Scientist: The surface this nanobody covers is a helix and its neighbouring loops on a bacterial MobA-like NTP transferase domain-containing protein.

The target sequence is: MNSPFAAAIMAGGRSERFGTDKAFHQINGVPLWLHQVHKIEQLMPSEIIISANDEQHFDTNHKVVIDTEPNRGPLGALIDCLNSTRIERILILAADMPEMPISFLGELVCSGCGSVPIHENGMSEPLAAVYPKKIIELAENQFLSDSLSMQELVNKAITEGLLKVRKITEPEIEFFANMNYPPEI

The starting nanobody is: EVQLLESGGGLVQPGGSLRLSCAASGFTFSSYAMSWVRQAPGKGPEWVSGIGAITGNTYYAASVKGRFTISRDNSKNTLYLQMNSLRAEDTAVYYCARFEDTVSEGGYDPRGQGTLVTVSS

Modelled complex:
């Protein structure tokens, strides 16, 4: 781990069906956002960012970046995180991906400026990936064109050589499982 | 093997103070983030505070921030919780928990018997 990186926990997503905030969902009393913070701390990022929506309050000394464009999904959140830091690359980790191991994330960080996991079927995992800061031009152009697809961003970034593909093996599929809890009913 | 032993609980009046300890053994204590979790009678577990392994960053639930202080002494393999300005709602069994890299079934997995704190006039 020889070049600096920023790390952001993407906590601002909403589950409209639950009416509750997934980032504060607790497993054995421990909130999910803190679990993910403890995980990325072990990779020794130069900066930790909590990406949040405007209704959340995180009691932390880490930088909290509030979405500037509500309801613009993770693309908007990525742009806001990239704009908030001077570090030339950023590790993105979804708050609701608790099964992602530190060792996998460490591999992504050690792969250079940009690395994105890709499933055998071609679908990417954009919320467990390392992005170079220079991806911001592509992301902003796409955002202005009213395209919010992270898959589209990732595909274009791979084509332009901004992201390397890290192929997901079958045993690794479970690393990307989102925290699944039933509706309150 | 892995053992966590909580102590320091007791009966205290509102506004009082207690210091909880958690003695750890069977693993490399300094390599793990640690938390305090409490469980009031008839309620589910509630996270109280956490402390990082490498960074030493501390984190607090809103209900205890400003009143409780988490700390660790890696040379003694011990986690602490200084509790000041105690309130009746702080009454609970307090457990320490070791951070696990991935969530298997319960996230942090309390391993000790806990220590009872009762705040009552």
């Amino acid at each position: 781990m020889n070049s600096p990186f920023a790390a952001a926990i993407m906590a601002g997503g909403r589950s409209e069906r639950f009416g509750t905030d997934k980032a504060f969902h607790q497993i054995n009393g421990v909130p999910l956002w803190l679990h993910q913070v403890h995980k990325i701390e072990q990779l020794m990022p130069s900066e930790i960012i909590i990406s949040a929506n405007d209704e959340q309050h995180f009691d932390t000394n880490h930088k909290v970046v509030i979405d500037t464009e509500p309801n613009r999904g993770p693309l908007g959140a990525l742009i806001d995180c990239l704009n908030s830091t001077r570090i030339e690359r950023i590790l993105i980790l979804a708050a609701d991906m608790p099964e992602m191991p530190i060792s996998f994330l460490g591999e992504l960080v050690c792969s250079g400026c940009g690395s994105v996991p890709i499933h055998e079927n071609g679908m990417s995992e954009p919320l467990a990936a390392v992005y170079p800061k220079k991806i911001i031009e592509l992301a902003e152009n796409q955002f202005l064109s009213d395209s919010l697809s992270m898959q589209e961003l990732v595909n274009k970034a791979i084509t332009e050589g901004l992201l390397k593909v890290r192929k997901i093996t079958e045993p690794e599929i479970e690393f990307f499982a989102n925290m699944n809890y039933p509706p309150e009913i | 093997e892995v053992q966590l032993l909580e102590s320091g609980g007791g009966l205290v009046q509102p506004g009082g103070s207690l210091r909880l300890s958690c003695a750890a053994s069977g693993f490399t204590f300094s390599s793990y983030a640690m938390s305090w979790v409490r469980q009031a009678p008839g309620k589910g577990p509630e996270w109280v505070s956490g402390i990082g392994a490498i960074t030493g960053n501390t984190y607090y639930a809103a209900s205890v921030k400003g009143r409780f202080t988490i700390s660790r002494d890696n040379s003694k393999n011990t986690l602490y919780l200084q509790m000041n300005s105690l309130r009746a709602e702080d009454t609970a069994v307090y457990y320490c928990a070791r951070f696990e890299d991935t969530v298997s079934e319960g996230g942090y997995d309390p391993r000790g018997q806990g220590t009872l704190v009762t705040v009552s006039s």

How do they meet, numbering each chain sequentially rather than by an antibody scheme?

Colleague: The structures, and whether a substitution strengthens, weakens or maintains binding, are computed rather than measured. The target's helix presents Leu34, His35, His38, Lys39 and Glu41, mainly to the binder's CDR2 and CDR3 loops. The target loop from Ile27 to Pro31 lies against CDR3 and the binder's framework residue Trp47.

Scientist: Take serine in place of Thr55 and phenylalanine in place of Tyr108. In CDR2, Thr55 touches and hydrogen-bonds to the target's Glu41. In CDR3, Tyr108 rests on the target's Val30 and bonds to His38 and, by its backbone, Asn28. What would you anticipate for binding?

Colleague: A predicted improvement, making this the running best. Ser55 keeps the hydrogen bond, while Phe108 keeps its other contacts and lies against His38 instead of bonding to it. A plain aromatic ring may suit that spot, though either substitution could be responsible.

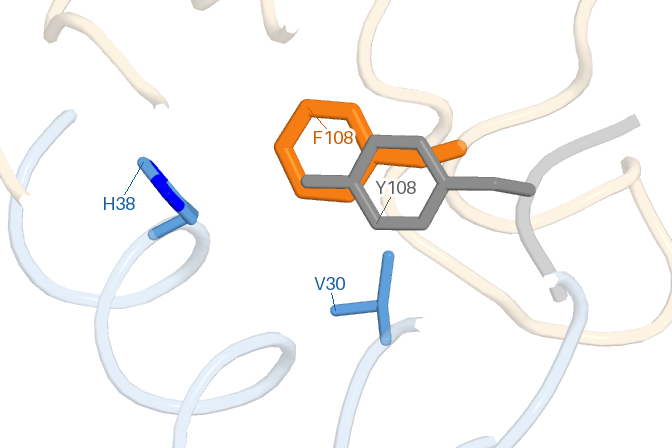
Phenylalanine (orange) in place of Tyr108 (gray), with the target's Val30 and His38 (blue). The close-ups each come from a single predicted structure, whose polar contacts are dashed; a bond that most other predictions lack is treated as absent in the text.

Scientist: What is the verdict on leucine in place of both Phe99 and Val103? In CDR3, Phe99 covers the target's His35, His38 and Lys39, and Val103 meets its Ile27, His35 and Pro98.

Colleague: Strongly detrimental, by prediction. No reliable bound arrangement emerges. Leucine may be a poor stand-in for a flat ring against two histidines, but the change at 103 could also contribute.

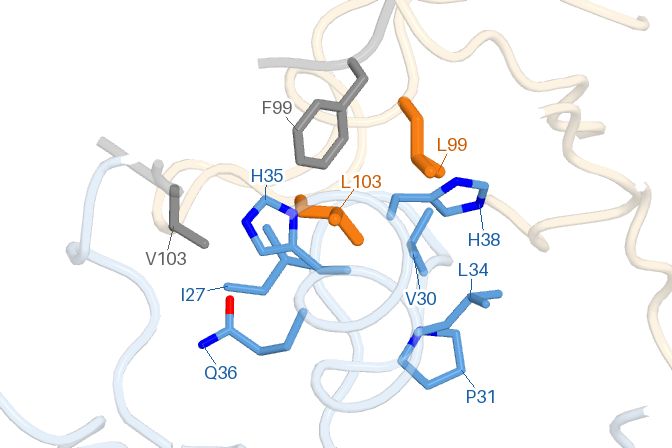
Leucine in place of Phe99 and Val103, overlaid on the earlier pose near the target's Ile27, His35 and His38.

Scientist: In CDR2, Asn57 bonds to the target's Glu41, and Tyr59 lies across its Leu34, Val37 and His38 while bonding to Glu41 and His62. How do lysine in place of Asn57 and threonine in place of Tyr59 affect the predicted favourability of binding?

Colleague: It is computed to fall sharply, and the mutant cannot be placed with confidence. Threonine is probably too short to span the surface tyrosine covers, whatever attraction lysine might have for Glu41.

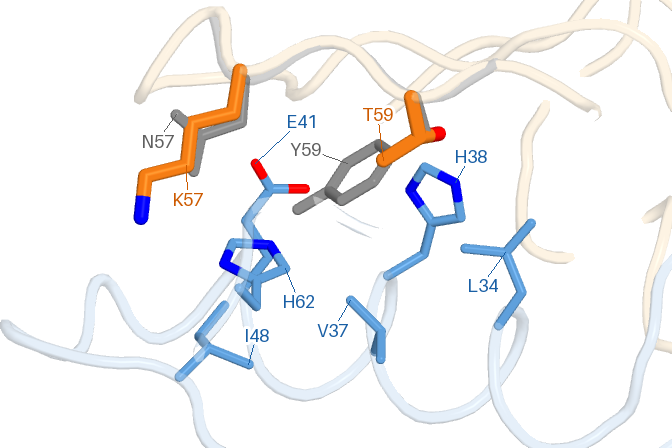
Lysine in place of Asn57 and threonine in place of Tyr59, overlaid on the earlier pose near the target's Leu34, Glu41 and His62.

Scientist: If my goal is higher predicted affinity, is a mutant with asparagine in place of Thr102 and alanine in place of Val103 worth making? Thr102 touches the target's Glu99, and Val103 its Ile27, His35 and Pro98.

Colleague: Probably not; predicted binding is about the same, so neither is kept. Asn102 hydrogen-bonds to Glu99, and Ala103 loses Pro98 but still reaches the other two. Small gains and losses may cancel.

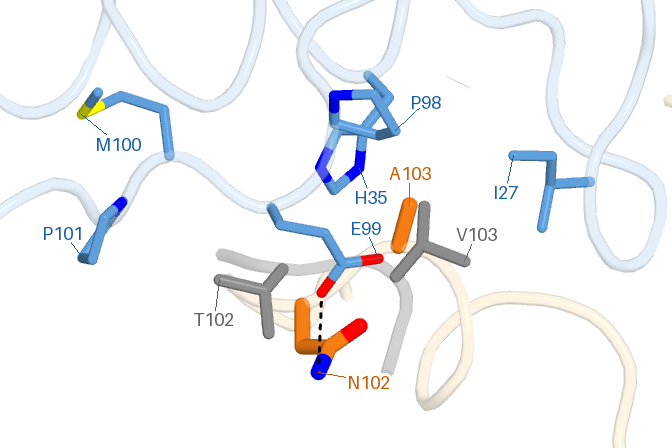
Asparagine in place of Thr102 and alanine in place of Val103, with the target's Ile27, His35, Pro98 and Glu99.

Scientist: Can threonine in place of Tyr59 with methionine in place of Phe99 be regarded as beneficial? Both old rings lie on the target's helix, sharing His38.

Colleague: No, the pair is predicted to be highly detrimental, leaving no trustworthy contacts to read. Removing both rings plausibly strips away much of the packing on that helix.

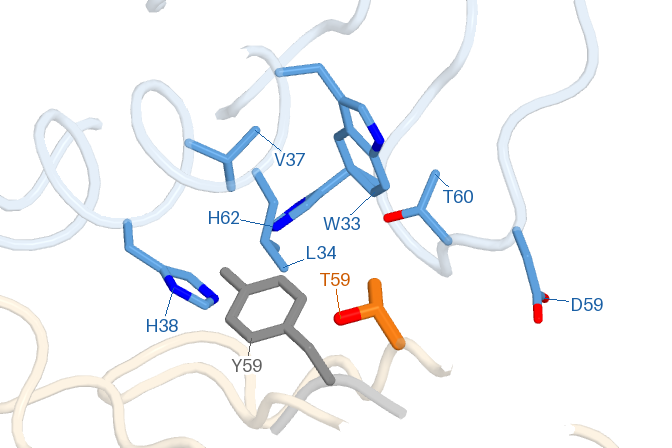
Threonine in place of Tyr59, with the target's Leu34, Val37, His38 and His62.

Scientist: Evaluate glutamine in place of Ala33 and lysine in place of Gly107 against the running best. Ala33, in CDR1, grazes the target's His38 and Gln42, and Gly107, in CDR3, grazes its His35.

Colleague: The mutant is expected to underperform badly. Its position on the target is uncertain, but one or both sites may lack room for a long side chain.

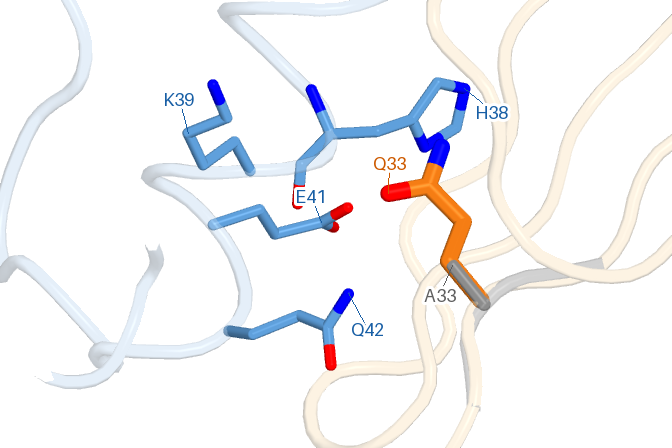
Glutamine in place of Ala33, overlaid on the earlier pose near the target's His38 and Gln42.

Scientist: What would you anticipate from serine in place of Gly50 and leucine in place of Phe99? Gly50, in CDR2, just brushes the target's His38, which Phe99 also covers.

Colleague: A predicted decline, with no dependable model of the complex. Leucine at 99 now fares poorly alongside two different substitutions, which points toward the missing ring without proving it.

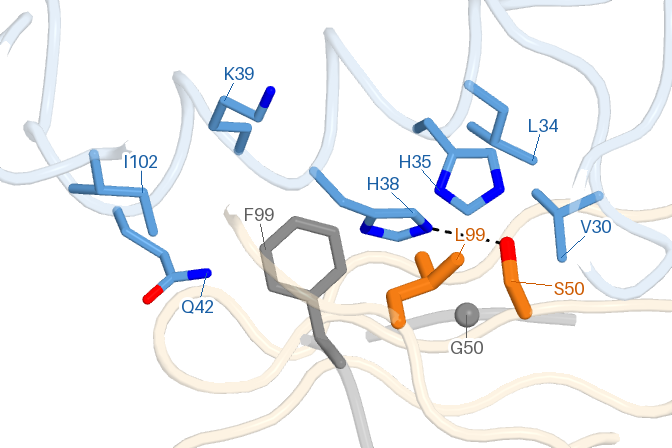
Serine in place of Gly50 and leucine in place of Phe99, with the target's His35, His38 and Lys39.

Scientist: Your verdict on aspartate in place of Asn57 and phenylalanine in place of Tyr59? Both old residues bond to the target's Glu41, and Tyr59 also to its His62.

Colleague: Neutral in the predictions, so the running best stands. Asp57 bonds to His62, and Phe59 lies against the target's Trp33, Leu34, His38, Thr60 and His62. Neither bonds to Glu41. Set beside the threonine mutants, this suggests that the ring at 59 matters more than its hydroxyl.

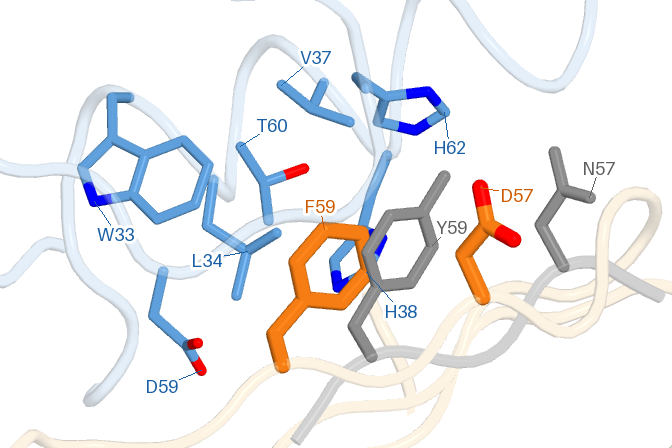
Aspartate in place of Asn57 and phenylalanine in place of Tyr59, with the target's Leu34, His38 and His62.

Scientist: How does the computed favourability of binding respond to leucine in place of Phe108 and serine in place of Asp109? Phe108 contacts the target's Asn28, Val30 and His38, while Asp109 has no consistent partner.

Colleague: It is predicted to go down. The new contacts are unresolved, but leucine may cover Val30 and His38 less well than an aromatic ring does.

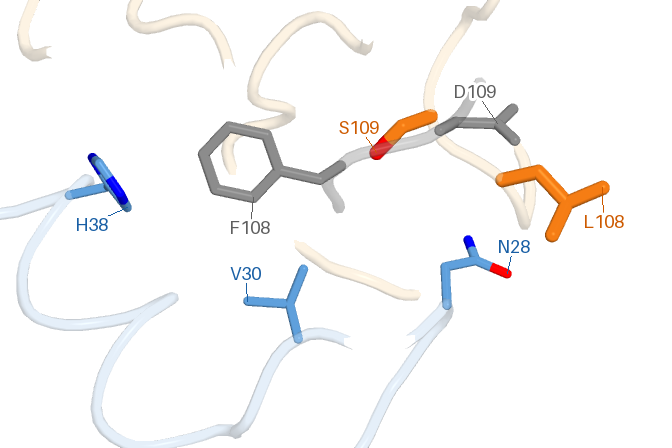
Leucine in place of Phe108 and serine in place of Asp109, overlaid on the earlier pose near the target's Asn28, Val30 and His38.

Scientist: Is arginine in place of Gly52 with proline in place of Asp101 worth synthesizing? Gly52, in CDR2, skims the target's Glu41. Asp101, in CDR3, bonds through its backbone to the target's His35 and Lys39, touches its Pro101 and Ile102, and bonds to the Ile102 backbone.

Colleague: No, it is expected to bind far worse, and no convincing pose appears. Proline lacks both a backbone NH and a carboxylate, so it could break that network, while arginine may simply be too bulky.

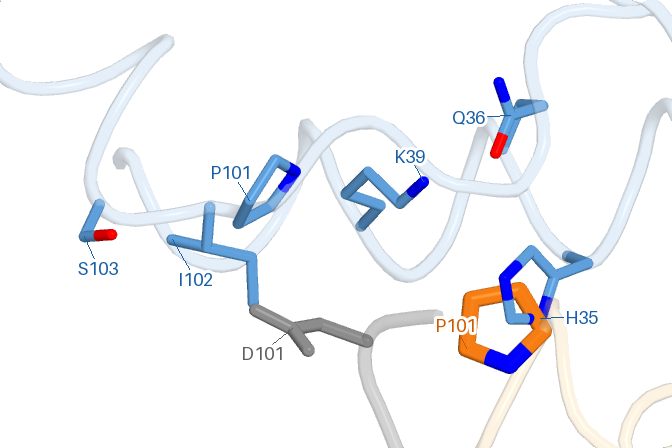
Proline in place of Asp101, overlaid on the earlier pose near the target's His35, Lys39 and Ile102.

Scientist: Would isoleucine in place of Val103 and tryptophan in place of Phe108 benefit engagement? Val103 sits against the target's Ile27, His35 and Pro98, and Phe108 against its Val30 and His38, with a backbone bond to Asn28.

Colleague: Yes, the pair is predicted to be beneficial, and both join the running best. Ile103 contacts Ile27 and Pro98. Trp108 retains the packing and hydrogen-bonds to His35, while the binder's Gly107 takes over the bond to Asn28. Larger hydrophobic side chains may fill this surface better, and tryptophan brings a ring NH, but their contributions cannot be separated.

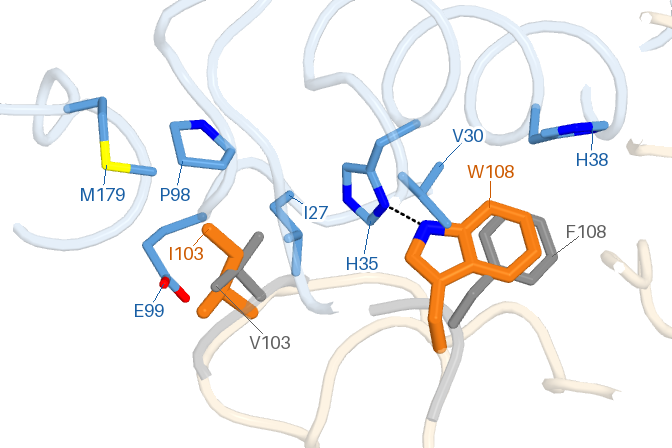
Isoleucine in place of Val103 and tryptophan in place of Phe108, with the target's Ile27, Val30, His35, His38 and Pro98.

Scientist: How does phenylalanine in place of Ile54 with serine in place of Gly107 compare with the running best? Ile54, in CDR2, rests on the target's Gln42 and Met44, and Gly107 makes that backbone bond to its Asn28.

Colleague: It is predicted to underperform. Phe54 finds no lasting contact, Ser107 hardly reaches Asn28, and the binder's Ser55 and Asn57 lose their bonds to the target's Glu41. The ring may displace CDR2, or CDR3 may need glycine's flexibility.

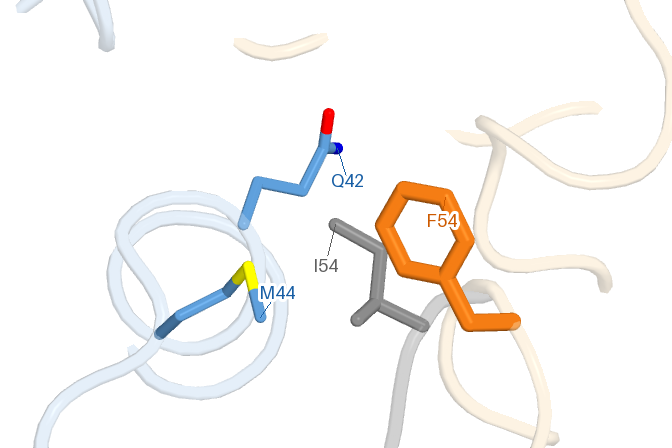
Phenylalanine in place of Ile54, with the target's Gln42 and Met44.

Scientist: In CDR3, Ser104 bonds to the target's Glu99 by backbone and side chain, and Asp109 now bonds to its Asn28. What would you expect from lysine in place of Ser104 and leucine in place of Asp109?

Colleague: A decline in computed binding. Lys104 keeps the backbone bond and forms a salt bridge with the target's Glu174, but neither Leu109 nor Gly107 bonds to Asn28. The new charge pair perhaps cannot repay those losses.

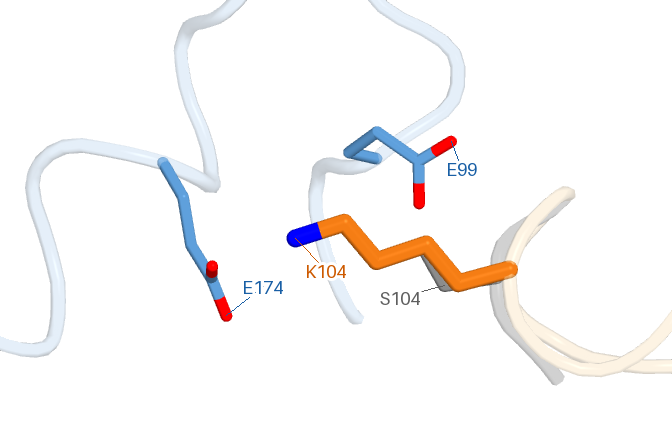
Lysine in place of Ser104, with the target's Glu99 and Glu174.

Scientist: And the verdict on serine in place of Gly52 with threonine in place of Ser104? Gly52 lightly touches the target's His38 and Glu41, and Ser104 bonds to its Glu99.

Colleague: Beneficial, as modelled, and this becomes the running best. Ser52 bonds to Glu41 as Ser55 lets go, and Thr104 bonds to the target's Asn28 by backbone and side chain. The binder's framework also shifts its contacts, with the Pro45 and Trp47 backbones bonding to the target's Gln26. Either substitution might help the binder settle against that loop.

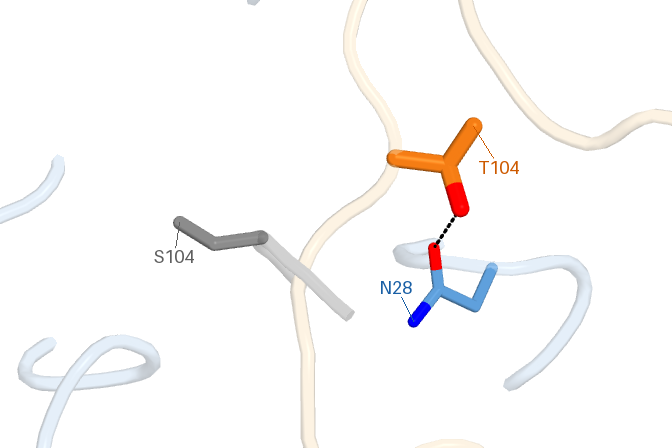
Threonine in place of Ser104 beside the target's Asn28, with the old binder overlaid on the new pose.

Scientist: What happens to the modelled favourability of binding with serine in place of Phe99 and valine in place of Ile103? Phe99 still covers the target's His35, His38 and Lys39, and Ile103 meets its Ile27, Pro98 and Glu99.

Colleague: It drops steeply in the prediction, with no clear binding geometry. Valine at 103 is tolerated in earlier designs, so losing the ring is the likelier cause.

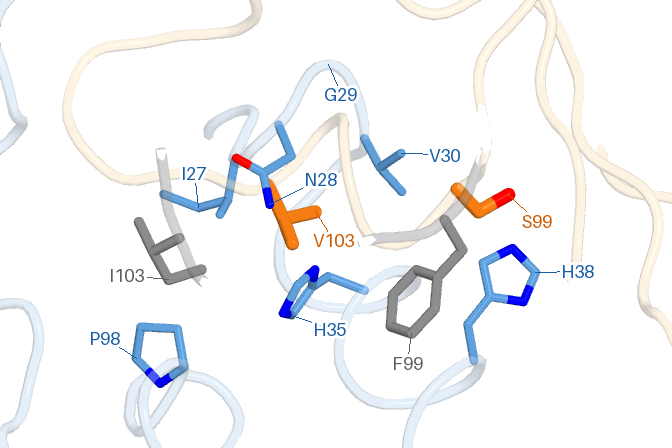
Serine in place of Phe99 and valine in place of Ile103, overlaid on the earlier pose near the target's Ile27, His35, His38 and Pro98.

Scientist: Would aspartate in place of Ser52 with valine in place of Ile54 be worth making? Ser52 bonds to the target's Glu41, and Ile54 leans on its Met44.

Colleague: No, predicted binding is much worse. The pose is unreliable, but aspartate would put a negative charge near Glu41, probably repelling it, and valine may fall short of Met44.

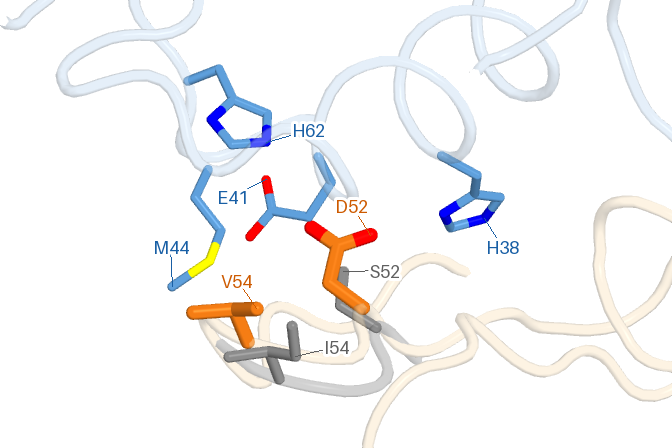
Aspartate in place of Ser52 and valine in place of Ile54, with the target's Glu41 and Met44.

Scientist: Can glycine in place of Ser52 with valine in place of Phe99 count as beneficial? The old residues hold the target's Glu41 and its patch around His38, respectively.

Colleague: No, it is computed to be very detrimental, and the contacts cannot be assigned. Glycine only restores the starting residue, so suspicion again falls mainly on position 99, though Ser52's bond may be missed too.

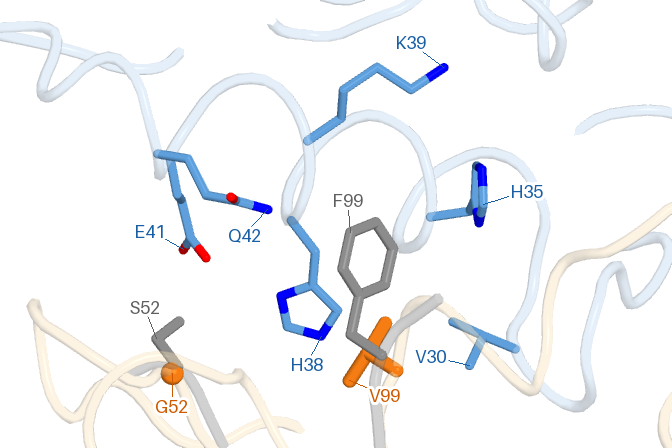
Glycine in place of Ser52 and valine in place of Phe99, overlaid on the earlier pose near the target's His35, His38 and Glu41.

Scientist: Weigh serine in place of Ala33 and asparagine in place of Thr104 against the running best. Ala33 now sits against the target's His38, and Thr104 bonds to its Asn28.

Colleague: The mutant is predicted to fall far short. Ser33 adds a hydrogen bond to His38, Asn104 turns to the target's Glu99, and the framework's bonds to the target's Gln26 disappear. Earlier designs manage with similar contacts, so these do not explain the size of the drop.

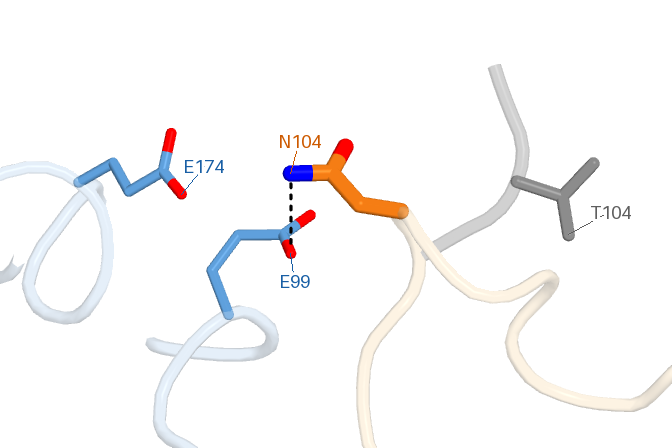
Asparagine in place of Thr104 near the target's Glu99 and Glu174, with the old binder overlaid on the new pose.

Scientist: Which design is best overall?

Colleague: The one carrying Ser52, Ser55, Ile103, Thr104 and Trp108. It is predicted to be far better than the start, with moderate confidence in its modelled interface.

Its sequence is: EVQLLESGGGLVQPGGSLRLSCAASGFTFSSYAMSWVRQAPGKGPEWVSGISAISGNTYYAASVKGRFTISRDNSKNTLYLQMNSLRAEDTAVYYCARFEDTITEGGWDPRGQGTLVTVSS

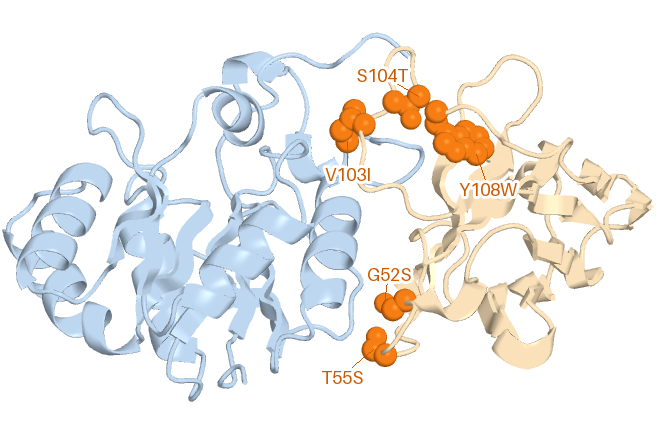
The final complex, with the target pale blue, the binder pale orange and side chains that differ from the start as orange spheres.

Scientist: So what does this target want from a binder?

Colleague: The substitutions come in pairs, so single-site preferences are inferences. The predictions favor aromatic rings at binder positions 59 and 99 against the target's helix: tyrosine or phenylalanine at 59, and phenylalanine at 99. They favor another ring at 108, where tryptophan ends up against the target's Asn28 and Gly29. Aliphatic side chains suit 54 and 103, with isoleucine at both in the best design. That design also keeps Trp47 across the target's loop, and Lys65 and Asp101 in salt bridges with the target's Asp59 and Lys39.

For polar contacts, they favor small hydroxyl side chains: Ser52 facing the target's Glu41 and Thr104 facing its Asn28. They argue for keeping the binder's Ala33 and Gly107 small, and against removing the rings, putting a charge at 52 or proline at 101, or assuming that an added hydrogen bond or salt bridge guarantees a gain.